# Substitutions in a nanobody against Regulator of sigma D

Target, Regulator of sigma D from Pseudoteredinibacter: MLEHCRTQQELWGGVNRTLDGWFEARKQLLVEYAALCQRLDEQDSPALKARLRRFCQSLMDYVSAGHFEIYEQLQTESKRYQDEEALVMGYRLYKQLENCTELVLEFDQRYTSLDDLSNLTQDLSKLGLCLERRFFVEDSMVNIMHEAHREQAA

Starting nanobody, numbered sequentially like the target: QVQLVESGGGLVQAGGSLRLSCAASRRTSYGNYMAWFRQAPGKEREFVAKIDSVYGRTTYGDSVKGRFTISRDKGKNTVYLQMDSLKPEDTAVYYCAATGGYIDDFSESNFDYWGQGTQVTVSS

Backbone model:
Amino acid sequence: MLEHCRTQQELWGGVNRTLDGWFEARKQLLVEYAALCQRLDEQDSPALKARLRRFCQSLMDYVSAGHFEIYEQLQTESKRYQDEEALVMGYRLYKQLENCTELVLEFDQRYTSLDDLSNLTQDLSKLGLCLERRFFVEDSMVNIMHEAHREQAA
Amino acid sequence: QVQLVESGGGLVQAGGSLRLSCAASRRTSYGNYMAWFRQAPGKEREFVAKIDSVYGRTTYGDSVKGRFTISRDKGKNTVYLQMDSLKPEDTAVYYCAATGGYIDDFSESNFDYWGQGTQVTVSS
Repeated sequence: MLEHCRTQQELWGGVNRTLDGWFEARKQLLVEYAALCQRLDEQDSPALKARLRRFCQSLMDYVSAGHFEIYEQLQTESKRYQDEEALVMGYRLYKQLENCTELVLEFDQRYTSLDDLSNLTQDLSKLGLCLERRFFVEDSMVNIMHEAHREQAA
Repeated sequence: QVQLVESGGGLVQAGGSLRLSCAASRRTSYGNYMAWFRQAPGKEREFVAKIDSVYGRTTYGDSVKGRFTISRDKGKNTVYLQMDSLKPEDTAVYYCAATGGYIDDFSESNFDYWGQGTQVTVSS
């Protein structure tokens, strides 16, 4: 019994740390996105290039923030409570998270060299729309986790 | 399994108002979007309004914008459609719909769960 309690406490502690890291990475990314967008008229400036480098780092930190671990926990909880609809929806949401990853990687690859910034405004706009979709999906996954706990308690 | 039940339909004179309700059997975890559609006799099903449960954002079809209001209670189990300035053209069966995924457009094919519908009749 104590071993099971410790194991579950360790699992929930890991998920909470992952969620904290996840939202902190998102917050930092949004700060850098906004700062970069305000500097787009500084074409070829060292300041713009420094901002772009920081943004790309924040972007890669964000996509590395443990989203699969949160998905696995959602699926585990959904199976424990035999919630087939949450299983199906969790899978759909996770697949939708992946849709943005390719665009993120292409953006990072294109702008790592800082050589050609001629399409930066357009590429940032496209990326911003994809990130907005991804944030909606992330928040939906968190909502499923919170709703499952509330419904079990009732 | 999510089940949706509409209520509040009926007969009303042109210029009048009705309030439709849609009760969902579960909270928003399966209903990231909830929407109203309508179908008049002999016509295809038409998007009316949607609301997301994540940020509360609303979208309206052009034919009802400014006259209809979609809302959700704080418990998020019930969605409402307030219909004001009703016209005979608003006569239709109104359906509640829900989906849990992100959607780009108002196509009925994006919605997984449907209610049985409630009749709204607007007399001239």

All structures and binding outcomes here are computed predictions, and none has been measured.

## Mutant 1: T28S/Y55L

Is T28S/Y55L an upgrade?

Result: No, a large predicted downgrade, with no reliable bound pose. In CDR1, T28 has no stable target contact. In CDR2, Y55 rests against target F136 and D139 and hydrogen-bonds to D139. Leucine cannot make that bond, a plausible cause.

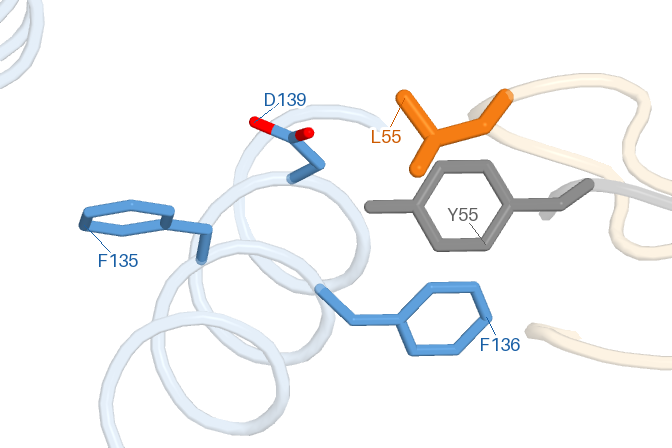
Y55L beside target F135, F136 and D139, with the old side chain gray, the new one orange and target residues blue. The close-ups each come from a single predicted structure, whose polar contacts are dashed; the text goes by what most predictions agree on, which may be fewer bonds.

## Mutant 2: G101L/D112E

How does G101L/D112E change affinity for the target?

Result: It is predicted to raise it, and this mutant becomes the incumbent. In CDR3, G101 only grazes target R92, L93 and Q96, whereas leucine packs against all three, plausibly filling empty space. The longer E112 keeps the salt bridge to target R92. CDR1 also shifts: R27 pairs with target D83, while T28 and S29 hydrogen-bond to target E147.

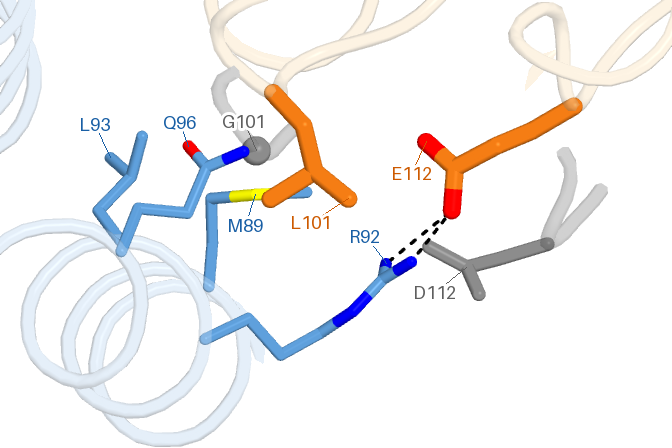
G101L/D112E beside target R92, L93 and Q96.

## Mutant 3: R27N/Y102F

Would one expect R27N/Y102F to bind less well than the incumbent?

Result: Yes, weaker binding is expected. Neutral N27 gives up the salt bridge to target D83, and CDR1's bonds to target E147 disappear. In CDR3, F102 retains tyrosine's backbone bond to target Q96 and its packing on R133 and F136, so the visible losses lie in CDR1.

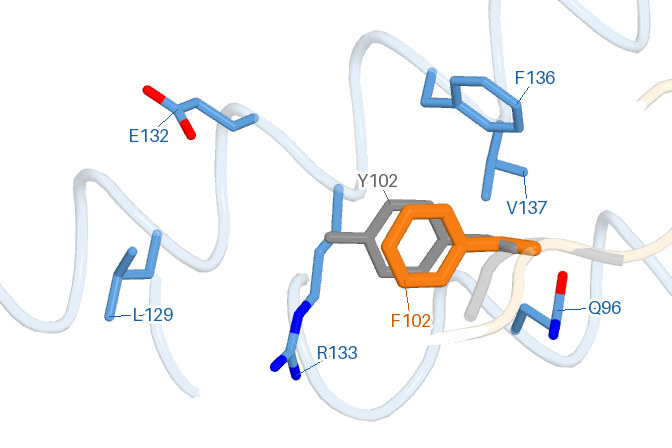
Y102F beside target Q96, R133 and F136.

## Mutant 4: Y33F/V54D

Is Y33F/V54D an upgrade?

Result: No, a steep predicted downgrade. Y33 in CDR1 and V54 in CDR2 both lean on target F136, and neither replacement does. D54 also brings a negative charge near target D139, so repulsion probably compounds the lost packing.

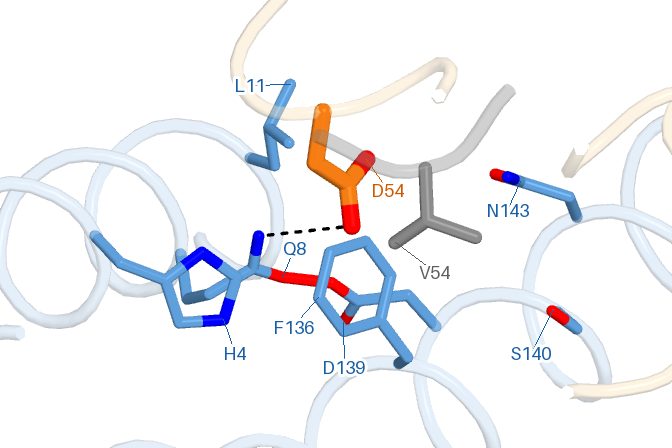
V54D beside target H4, F136 and D139.

## Mutant 5: L101V/E112S

How does L101V/E112S change affinity?

Result: It is predicted to lower it sharply, and no dependable pose emerges. Valine has less reach than leucine, and serine cannot form a salt bridge. Both original residues engage target R92, so weakening them together may unseat CDR3.

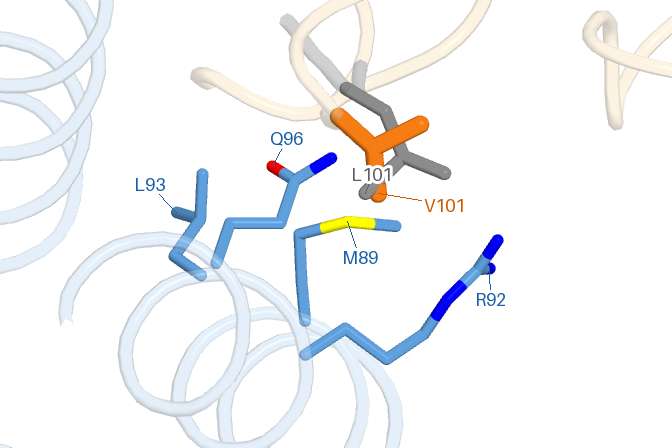
L101V beside target R92, L93 and Q96.

## Mutant 6: G31L/S53T

Would one expect G31L/S53T to bind less well than the incumbent?

Result: No, better binding is expected, and it takes over as incumbent, retaining G101L/D112E. Direct contacts explain little: position 31 in CDR1 has no steady partner before or after, and T53 in CDR2 merely brushes target N143. The effect may come through loop shape. Binder Y30 now hydrogen-bonds to target D83 and packs against A86 and A148, while R27's salt bridge and bonds from T28 and S29 to target E147 are lost.

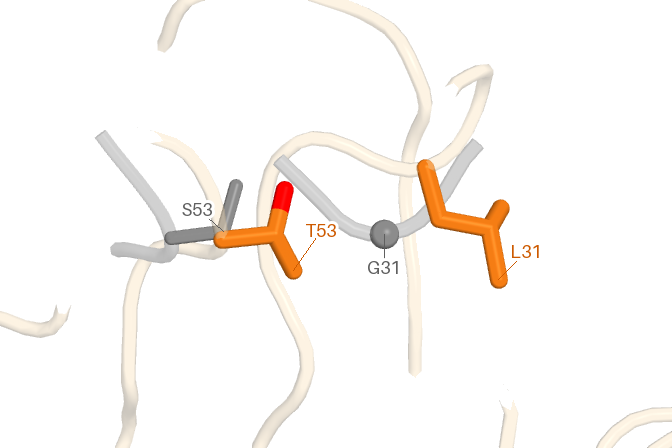
G31L/S53T, with no target residue near enough to draw.

## Mutant 7: N32F/Y102K

Is N32F/Y102K an upgrade?

Result: No, a large predicted downgrade. In CDR1, F32 adds packing on target L93 and V137 but loses asparagine's hydrogen bond to S140. K102 keeps tyrosine's contacts and adds a salt bridge to target E132. These gains may not repay the lost bond or the cost of placing a charge beside target F136.

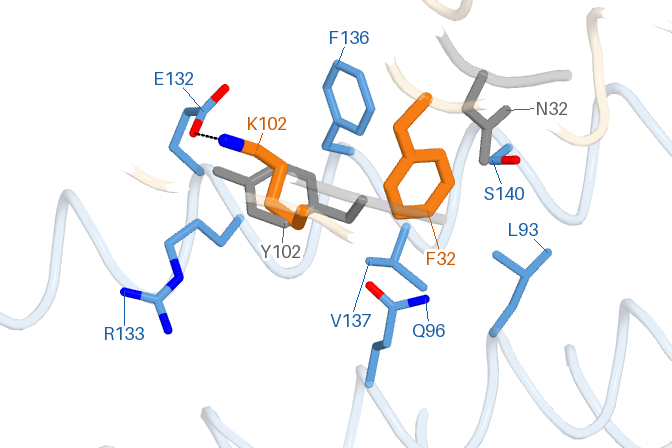
N32F/Y102K beside target L93, E132, F136 and S140.

## Mutant 8: Y30E/E112D

How does Y30E/E112D change affinity?

Result: It is predicted to lower it. Y30 bonds to target D83 and lies against E85, A86, I144 and A148. Glutamate keeps none of this, probably because the patch is already acidic. The shorter D112 still pairs with target R92.

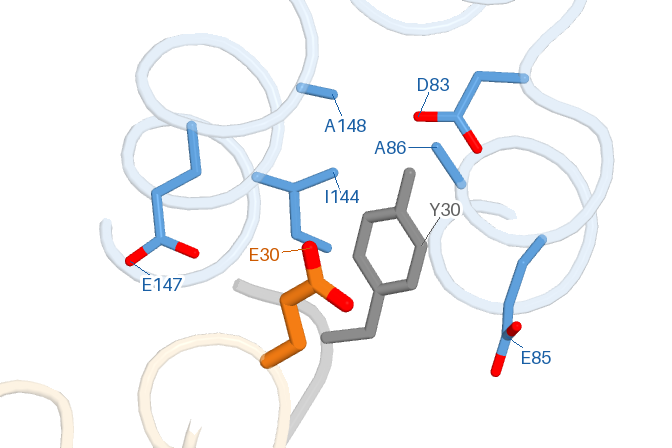
Y30E beside target D83, E85, I144 and A148.

## Mutant 9: T53S/E112D

Would one expect T53S/E112D to bind less well than the incumbent?

Result: Yes, weaker binding is expected. Each side chain loses a carbon, yet S53 still skims target N143 and D112 still pairs with target R92. Binder Y30 moves its hydrogen bond from target D83 to E85, but the contacts offer no clear explanation.

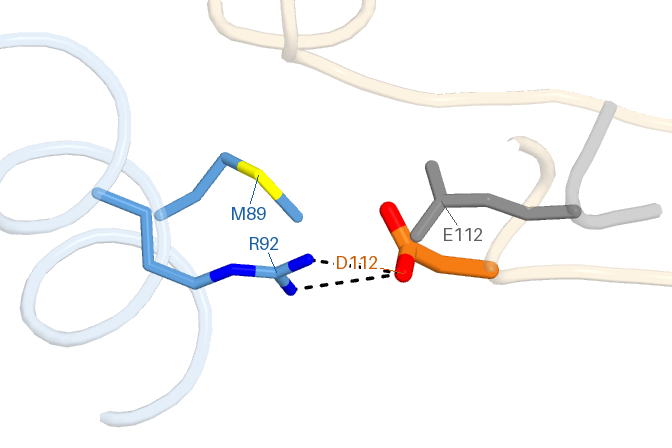
E112D beside target M89 and R92.

## Mutant 10: Y30S/G100Q

Is Y30S/G100Q an upgrade?

Result: No, more of a predicted sidegrade, and the incumbent stays. Small S30 surrenders tyrosine's contacts. In CDR3, Q100 packs on target M89 and hydrogen-bonds to R92, where glycine hardly reaches the surface. Binder R27 regains target D83, while binder D104 loses target R133. Gains and losses may cancel.

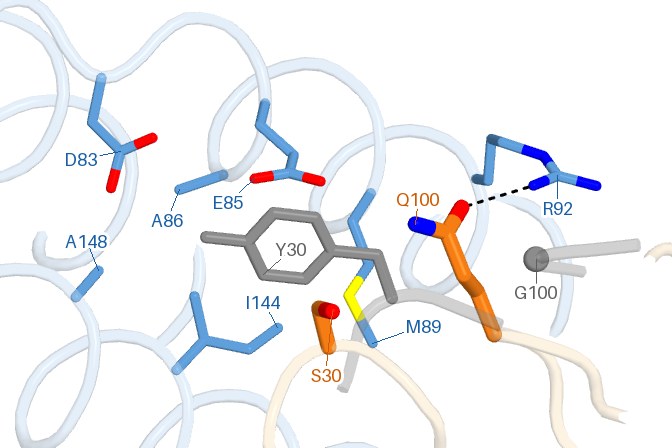
Y30S/G100Q beside target D83, M89 and R92.

## Mutant 11: Y55F/L101T

How does Y55F/L101T change affinity?

Result: It is predicted to lower it greatly. Without the hydroxyl, F55 still lies against target F136 but loses hydrogen bonds to D139 and the F135 backbone. The shorter T101 keeps target R92 but loses Q96. As with Y55L, the missing hydroxyl is a likely contributor.

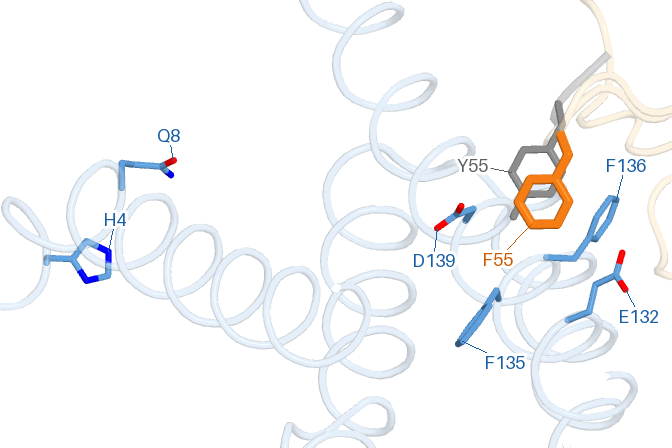
Y55F beside target F135, F136 and D139.

## Mutant 12: T53D/D104S

Would one expect T53D/D104S to bind less well than the incumbent?

Result: No, comparable binding is expected, and neither substitution is kept. D53 trades a glancing contact with target N143 for a like charge near E147, and S104 in CDR3 drops the salt bridge to target R133. Both look unfavorable, so the tolerance suggests that neither contact matters much.

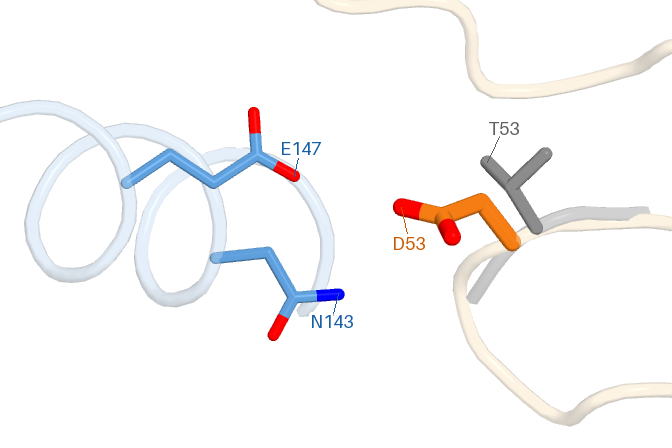
T53D beside target N143 and E147.

## Mutant 13: L101T/E112D

Is L101T/E112D an upgrade?

Result: No, a predicted downgrade. T101 again loses target Q96, while D112 holds its salt bridge to target R92. The decline is milder than for Y55F/L101T, suggesting that Y55F costs more than E112D.

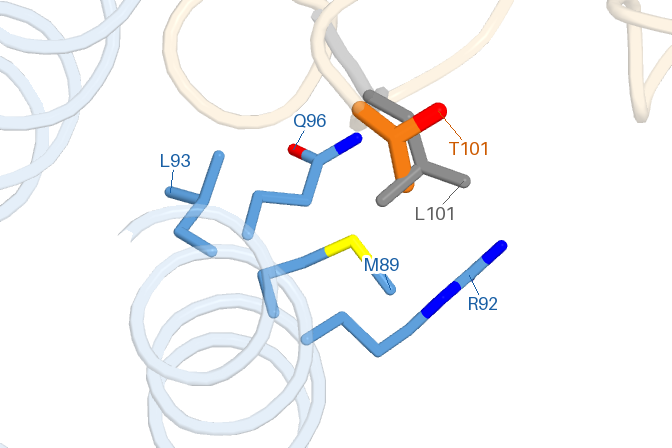
L101T beside target R92 and Q96.

## Mutant 14: Y30R/Y33D

How does Y30R/Y33D change affinity?

Result: It is predicted to lower it. R30 forms a salt bridge with target D83 but loses tyrosine's packing, and D33 scarcely reaches target F136. One charge pair apparently cannot replace two aromatic rings.

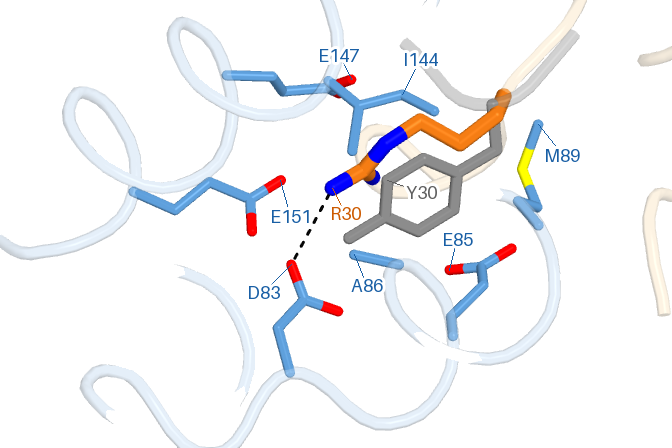
Y30R beside target D83, E85 and I144.

## Mutant 15: S29K/L101I

Would one expect S29K/L101I to bind less well than the incumbent?

Result: No, comparable binding is expected, and the incumbent stands. Position 29 in CDR1 remains marginal, with lysine only brushing target E147. I101 touches target R92 and Q96 more lightly than leucine, so retaining hydrophobic bulk may matter more than exact packing.

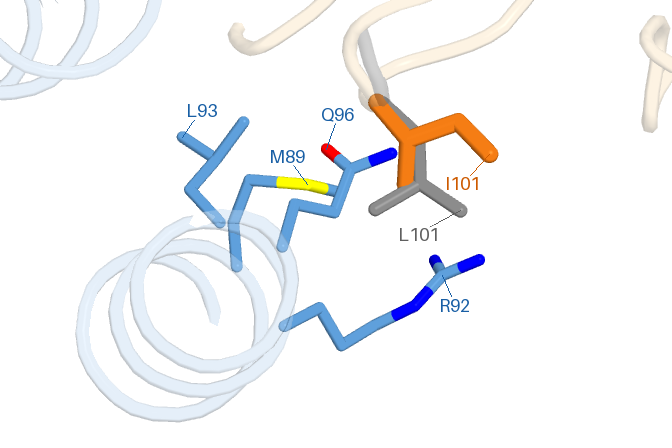
L101I beside target M89, R92, L93 and Q96.

## The overall best design

Mutant 6, carrying G31L/S53T/G101L/D112E, is predicted to bind far better than the start, with moderate confidence in its modelled interface.

Final sequence: QVQLVESGGGLVQAGGSLRLSCAASRRTSYLNYMAWFRQAPGKEREFVAKIDTVYGRTTYGDSVKGRFTISRDKGKNTVYLQMDSLKPEDTAVYYCAATGLYIDDFSESNFEYWGQGTQVTVSS

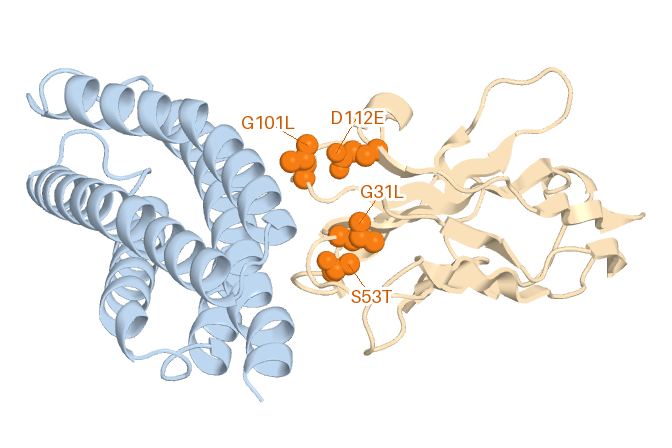
The final complex, with the target pale blue, the binder pale orange and the changed side chains as orange spheres.

## What this target wants

The predictions favor surrounding target F136 with binder N32, Y33, D52, V54, Y55 and Y102. They favor a tyrosine at 55, whose hydroxyl can bond to target D139, and a small polar side chain at 32 for target S140. Substitutions always come in pairs here, so individual preferences are inferences.

Near target R92 and Q96, the predictions favor leucine or perhaps isoleucine at binder position 101, with glutamate at 112. Every mutant that shortens E112 fares worse, even when the salt bridge survives. L31 with T53 appears to help indirectly. Binder Y30 suits the patch around target D83, though serine is tolerated alongside Q100, and the D104 salt bridge looks dispensable.

The predictions argue against acids at binder positions 30 and 54, which face acidic target residues, and against swapping the tyrosines at 30, 33 or 102 for charged side chains, even to gain a salt bridge.